Q: What are the two sequences?

A: The target is a CYTH domain-containing protein, possibly just one domain of it: MGIEIERKYLIASAGWRDLVTATQLLRQGYLTAGSGVTVRVRTVDDRLGYITIKSGGSALARAEFEYEVPIADARQMLGYVRGAQIEKLRHLLDLPDGDWVVDEFQGRHAGLLIAEVELESPTRKLDLPDWLGDEVTGDPQYYNSSLAMLVGGEI

The starting design is a 67-residue minibinder: RRRRRARLDLAARGRMTPRNLRQILSLLKQAAEDNGPDVRPVIPLVEKVLERQARAGAPVRIRIRIQ

Backbone model:
Amino acid sequence: MGIEIERKYLIASAGWRDLVTATQLLRQGYLTAGSGVTVRVRTVDDRLGYITIKSGGSALARAEFEYEVPIADARQMLGYVRGAQIEKLRHLLDLPDGDWVVDEFQGRHAGLLIAEVELESPTRKLDLPDWLGDEVTGDPQYYNSSLAMLVGGEI
Amino acid sequence: RRRRRARLDLAARGRMTPRNLRQILSLLKQAAEDNGPDVRPVIPLVEKVLERQARAGAPVRIRIRIQ
């Protein structure tokens, strides 16, 4: 069982674009609504399928169980999602201080860019790139599950 | 040094233990109860797929996510 610390930021400028090493197409949606247990289905590059189950958890942590599933099953389950499907390009960045991505939302949320970093330790010091905007870690309005429940990308 | 998705490729993968399966099925039952009639019919489909993957020996990724 691994521990993952995640931080999220808005984007202030375009400097991240020169750091991109790979890009994935993500489509995802949620079979559940609300703040309790979540069940998410996701496809990657229309080729890989995943189901993720997250506990309601403690105030500090949530258990996360992720299975690769056949792409046909993932596509079928995307037909059952609550709210809307989220489509985004996930850009993987070449930075030394963690596993950084920039998610570029498509469709309903086009124009939204969110940087995320996954860390192995809560005490890891980060040299924040100058293209970052405000930190939004833990802000419910930027959860993918919340974005999926908004109609037309309006907040 | 290249880290092109090595963490995902080398991430610790476990097998479904009876305890993990019971925990997951309990979470799915809770999801069905919390979400009502729109979700209740879908949860058995998820359980069926997960049970197939478990019987096939497919790995499960288990994490604790901290905000």

Q: Where does the binder sit?

A: Its two helices cover a largely hydrophobic target surface that includes Val37, Ile53, Phe65, Tyr67, Met77 and Tyr80. Its second strand pairs with target strands rich in glutamate. All structures and binding effects here come from computer models, not measurements.

Q: The first step makes R5M and V60Y. Is this variant predicted to retain less affinity than the starting design, our baseline?

A: Yes, it retains less. Position 5, in the binder's opening loop, has no steady target contact either way. On the second strand, Tyr60 rests against target Tyr67 as Val60 does, but binder Gln23 and Leu45 lose their packing on target Phe65 and Tyr80. The larger ring may unsettle the fit, though the two changes cannot be separated.

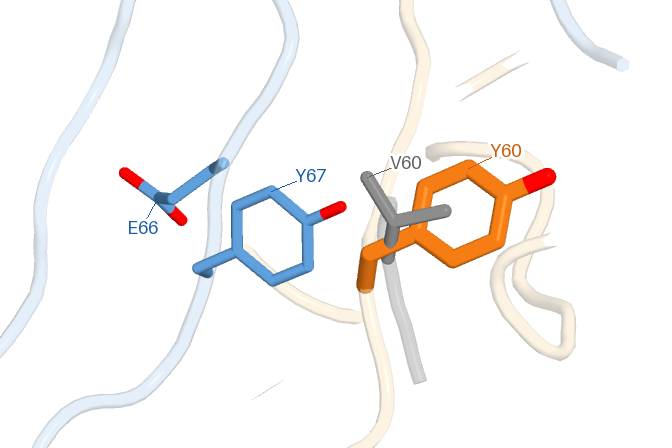
V60Y beside target Glu66 and Tyr67, with the old side chain gray, the new one orange and target residues blue. Here and below, any dashes link polar atoms that lie close in one sampled model; the text goes by what most predictions agree on, which may be fewer bonds.

Q: Do L50W and Q67Y make a better binder in the model?

A: No, a far poorer one. Trp50, in the second helix, keeps the leucine's contact with target Tyr67, while binder Met16 loses its own. At the binder's tail, the new tyrosine trades a hydrogen bond to target Tyr143 for contacts with target Lys54, Leu60 and Arg62. Tryptophan may crowd its neighbors, but either change could be responsible.

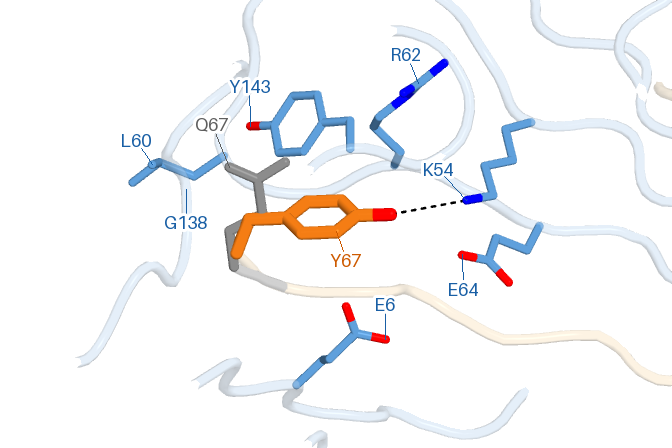
Q67Y with target residues including Lys54, Leu60, Arg62 and Tyr143.

Q: True or false: D9Y strengthens predicted binding.

A: True, binding improves, and this becomes the baseline. Asp9, on the first strand, has no steady target contact. Tyr9 packs against target Glu6 and forms a backbone hydrogen bond with target Glu4. The pose shifts: binder Arg7 now pairs with the backbone of target Glu6, while binder Ile64 gives up its backbone bonds to target Gly2 and Glu4. The first strand thus takes over this edge, plausibly because tyrosine suits strands and removes a negative charge near the glutamates.

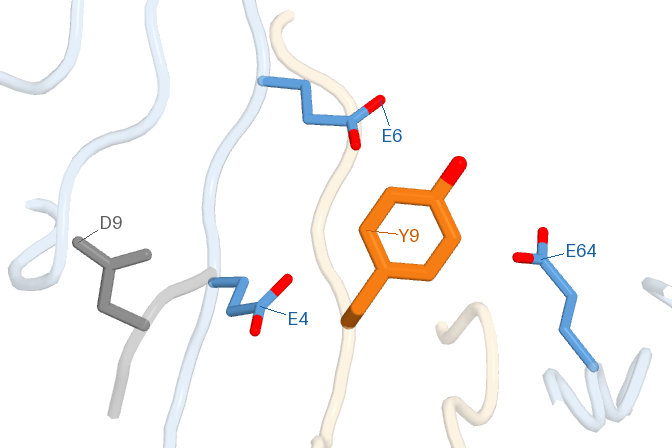
D9Y near target Glu4, Glu6 and Glu64, with the old binder laid onto the new pose.

Q: Would P59R and I62V be worth keeping for binding?

A: Yes, predicted binding improves, and both join the baseline. They lie on the second strand. Arg59, like the proline, only grazes target residues 66 to 68, and Val62 keeps the isoleucine's contact with target Phe65. Binder Val60 now reaches that ring too. Replacing proline may make the strand more regular, and positive charge suits an acidic neighborhood, but neither change is tested alone.

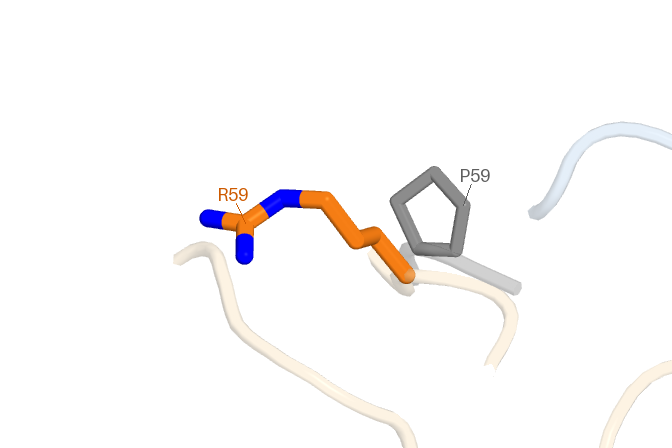
P59R, with no target residue close enough to be drawn.

Q: Is modelled binding worse or better with A58I?

A: Far worse. Ala58 sits in the loop before the second strand, without steady target contact, and the isoleucine variant has no reliable pose. Contacts do not explain this; the turn may be unable to accommodate a branched side chain.

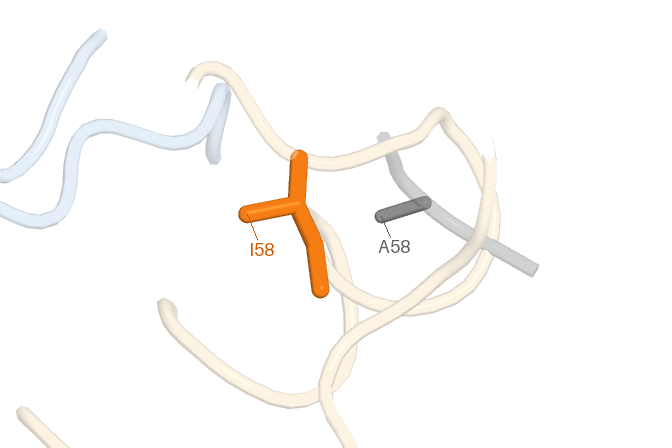
A58I laid onto the earlier design's pose, with no target residue near enough to draw.

Q: With A12T and R61K, does expected affinity fall below the baseline's?

A: Yes, it falls. Thr12, on the first strand, touches target Met1 as alanine does. On the second strand, Arg61 forms salt bridges with target Glu4 and Glu118, whereas Lys61 keeps only the Glu4 bridge. Binder Tyr9 also loses its packing on target Glu6. Arginine's broad charged tip may span two glutamates better, though the threonine could contribute to the loss.

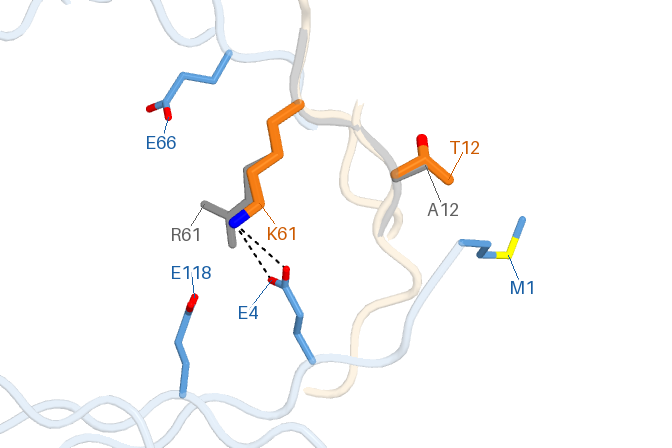
R61K and A12T with target Met1, Glu4, Glu66 and Glu118.

Q: Is the Q23H version predicted to be the better binder?

A: No, it is much poorer. Both side chains reach from the first helix to target Phe65. Elsewhere, binder Leu45 loses target Gln76 and Met77, while binder Val46 gains target Ile51. The stiffer ring might alter how the helices sit, but these contacts hardly explain so large a drop.

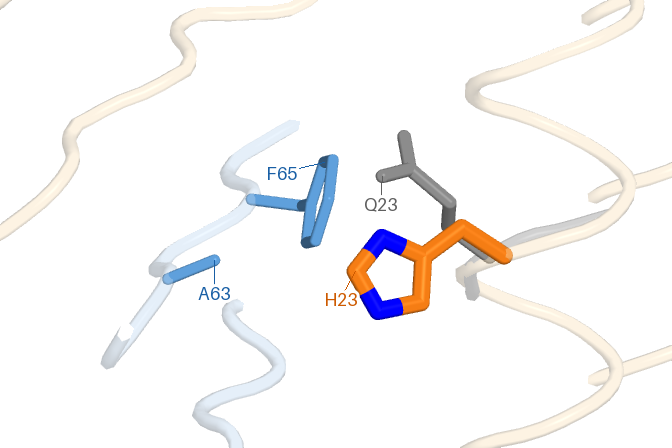
Q23H beside target Ala63 and Phe65.

Q: True or false: A11S with V42L tightens modelled binding.

A: False; it is essentially unchanged, so the baseline stays. Ser11, on the first strand, keeps the backbone bond to target Gly2 and adds a hydrogen bond to target Glu4. In the second helix, Leu42 keeps the valine's contact with target Tyr80 but loses target Leu31, and some nearby packing goes too. Gains and losses may cancel.

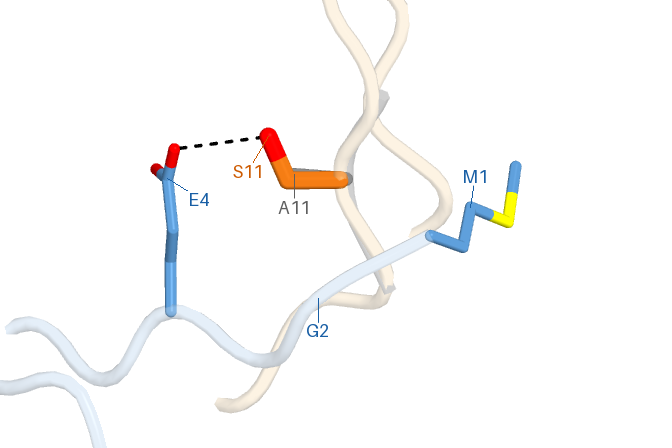
A11S with target Met1, Gly2 and Glu4.

Q: If A31P were adopted, would binding be expected to benefit?

A: No, it declines sharply. Ala31, in the first helix, nestles against target Val37; with proline, the model cannot place the binder confidently. Proline lacks the backbone hydrogen that a helix uses for bonding, so it probably distorts this part of the binding face.

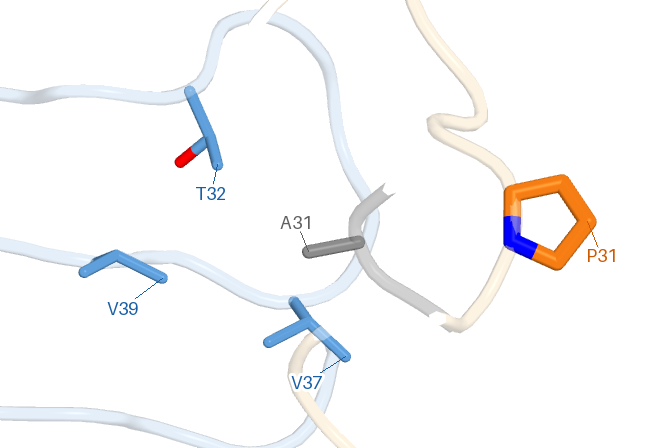
A31P laid onto the earlier design's pose, near target Thr32, Val37 and Val39.

Q: Do L8I and I66V leave predicted binding worse or better?

A: Neither, and they are not kept. On the first strand, Ile8 meets target Ile5 just as leucine does, so either greasy side chain seems adequate. Position 66, on the second strand, has no steady target contact in this pose with either residue.

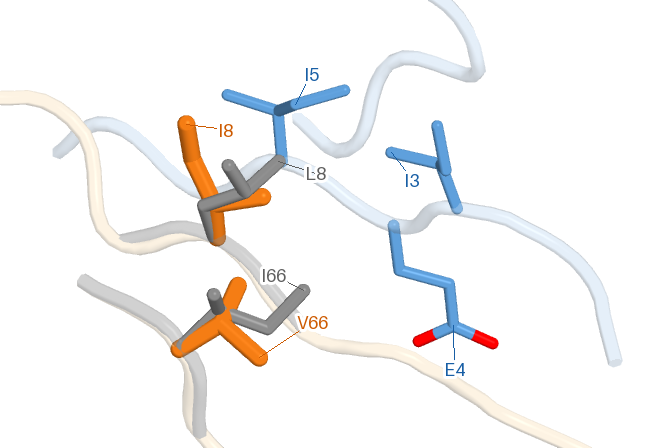
L8I and I66V with target Ile3, Glu4 and Ile5.

Q: Does the D34E variant lose affinity in the model?

A: No, it retains about the same, and the baseline stands. Asp34, late in the first helix, only brushes target Val37. The longer glutamate reaches that residue's backbone with a hydrogen bond, but at the interface's rim such a bond may be worth little more than one to water.

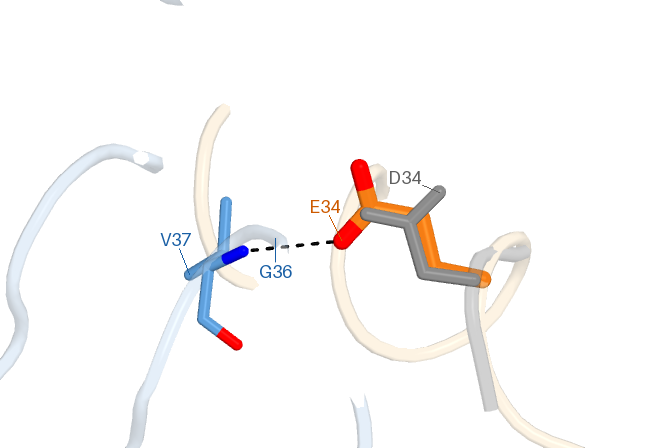
D34E beside target Gly36 and Val37.

Q: Does V49T give a better binder, by prediction?

A: No, the two are on par, and valine stays. Threonine has nearly valine's shape and keeps the second helix's contacts with target Val69, Asp73 and Met77. Binder Pro41 also picks up target Tyr80. This partly polar spot appears to accept a hydroxyl.

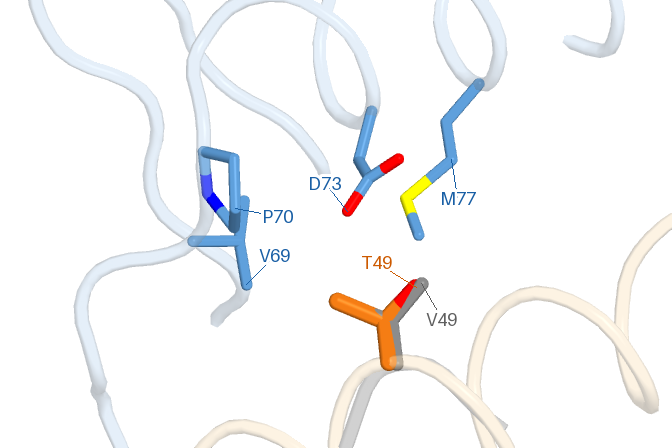
V49T among target Val69, Pro70, Asp73 and Met77.

Q: True or false: L10F and I64Q strengthen computed binding.

A: False; it gets weaker. Phe10, on the first strand, packs on target Ile3, which leucine only skims. Position 64, on the second, remains marginal to target Arg62 and Ala63. Meanwhile binder Gln53 loses its hydrogen bond to the backbone of target Glu68, and binder Arg65 its packing on target Arg62. Either change might disturb how the binder's strands fit together.

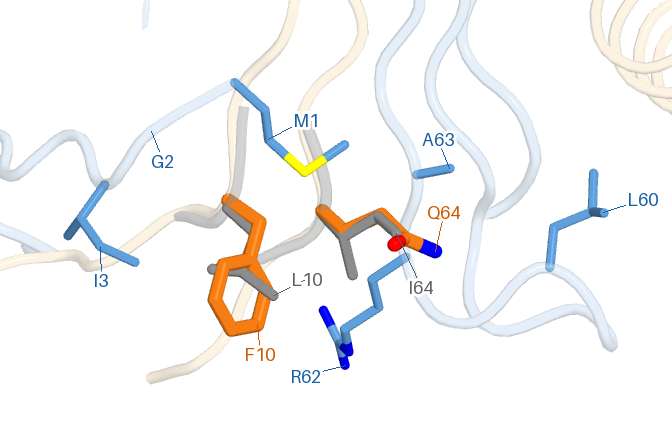
L10F and I64Q with target residues including Ile3, Arg62 and Ala63.

Q: Would R65L be worth adopting for predicted binding?

A: Not especially; binding barely changes, and it is left out. Arg65, on the second strand, lies close to the like charge of target Arg62. Leucine removes that pairing of charges while preserving the backbone bond and packing, which suggests the repulsion costs little.

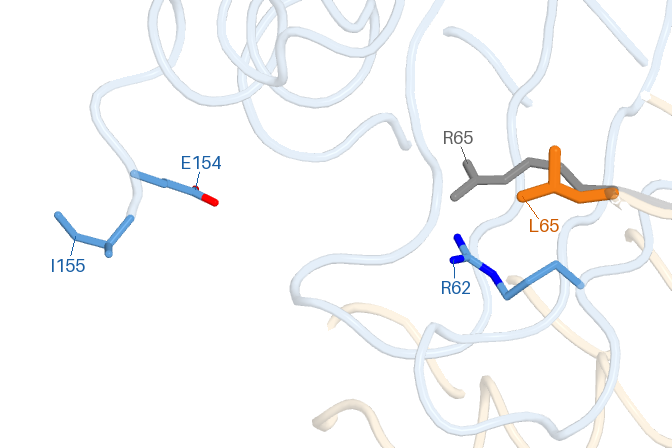
R65L with target Arg62, Glu154 and Ile155.

Q: With L27M, is expected binding worse or better?

A: Neither, so leucine remains. Leu27 projects from the first helix among target Val37, Ile53, Ser55 and Phe65. Methionine keeps all four and adds target Lys54, while binder Val46 loses target Met77. Both hydrophobic side chains seem to fill this space comparably.

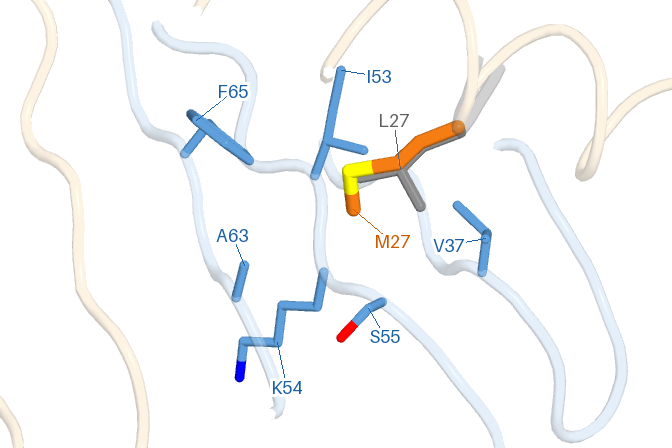
L27M amid target Val37, Ile53, Lys54, Ser55, Ala63 and Phe65.

Q: Do Y9R and L28K leave the binder with less predicted affinity?

A: Yes, far less, and no dependable pose emerges. In the baseline, Tyr9 sits against target Glu4 and Glu6, and Leu28, in the first helix, packs on target Val39 and Ile53. Burying lysine's charge on that greasy patch is a likely problem. Arginine could in principle suit the glutamates, but its separate effect is unknown.

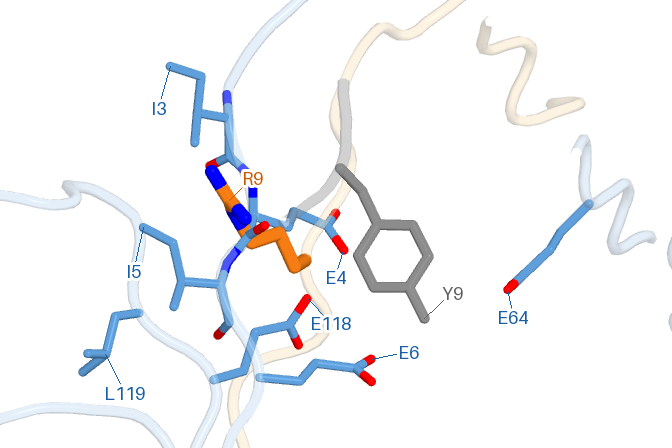
Y9R laid onto the earlier design's pose, with target residues including Glu4, Glu6, Glu64 and Glu118.

Q: Is the L45E version a better binder in the model?

A: No, it is level with the baseline and is not carried forward. Leu45, in the second helix, leans on target Gln76 and Met77. Glutamate instead packs against target Tyr80 and hydrogen-bonds to it, apparently an even trade.

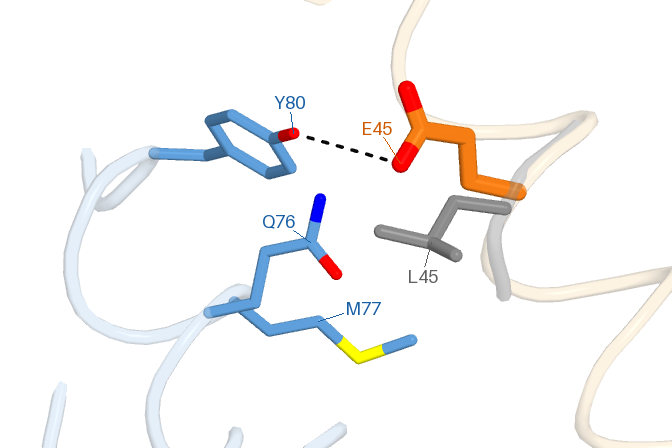
L45E near target Gln76, Met77 and Tyr80.

Q: Which design comes out best overall?

A: The one carrying D9Y, P59R and I62V. It is predicted to bind far better than the start, with a confidently modelled interface: RRRRRARLYLAARGRMTPRNLRQILSLLKQAAEDNGPDVRPVIPLVEKVLERQARAGARVRVRIRIQ

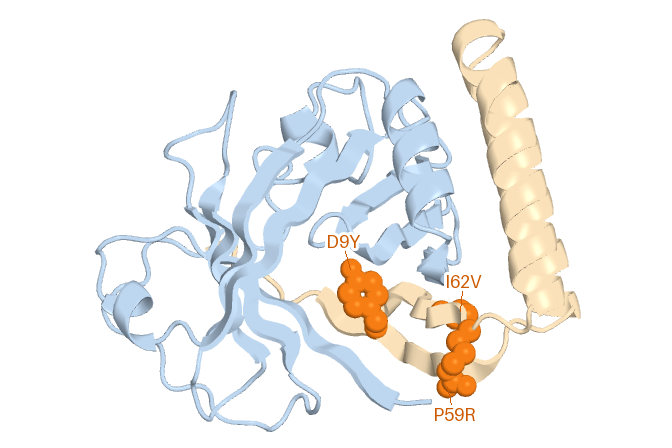
The whole final complex, with the target pale blue, the binder pale orange and side chains that differ from the start as orange spheres.

Q: What does this target want from a binder?

A: The predictions favor backbone pairing along two target edges: binder residues 7, 9 and 11 with target Glu6, Glu4 and Gly2, and binder residues 61, 63 and 65 with target Glu66, Glu64 and Arg62. Tyrosine is preferred over aspartate at binder position 9. Arginines at 61 and 63 complement the target's glutamates, and the binder's Arg59 and Val62 are favored as a pair.

Between those strands and the target's helix, the models favor hydrophobic coverage. Binder Ile24, Leu27, Leu28 and Ala31 cover target Val37, Val39, Ile53 and Phe65; binder Leu50 and Val60 meet target Tyr67; and binder Val42 and Val46 meet target Tyr80 and Met77. Binder positions 45 and 49 tolerate glutamate and threonine respectively, and 27 accepts methionine.

The predictions argue against binder changes to proline at 31, histidine at 23 and isoleucine at 58. Large aromatics at 50 or 60 and lysine at 28 or 61 are also suspect, though each appears only alongside another change. An added contact alone does not guarantee better predicted binding.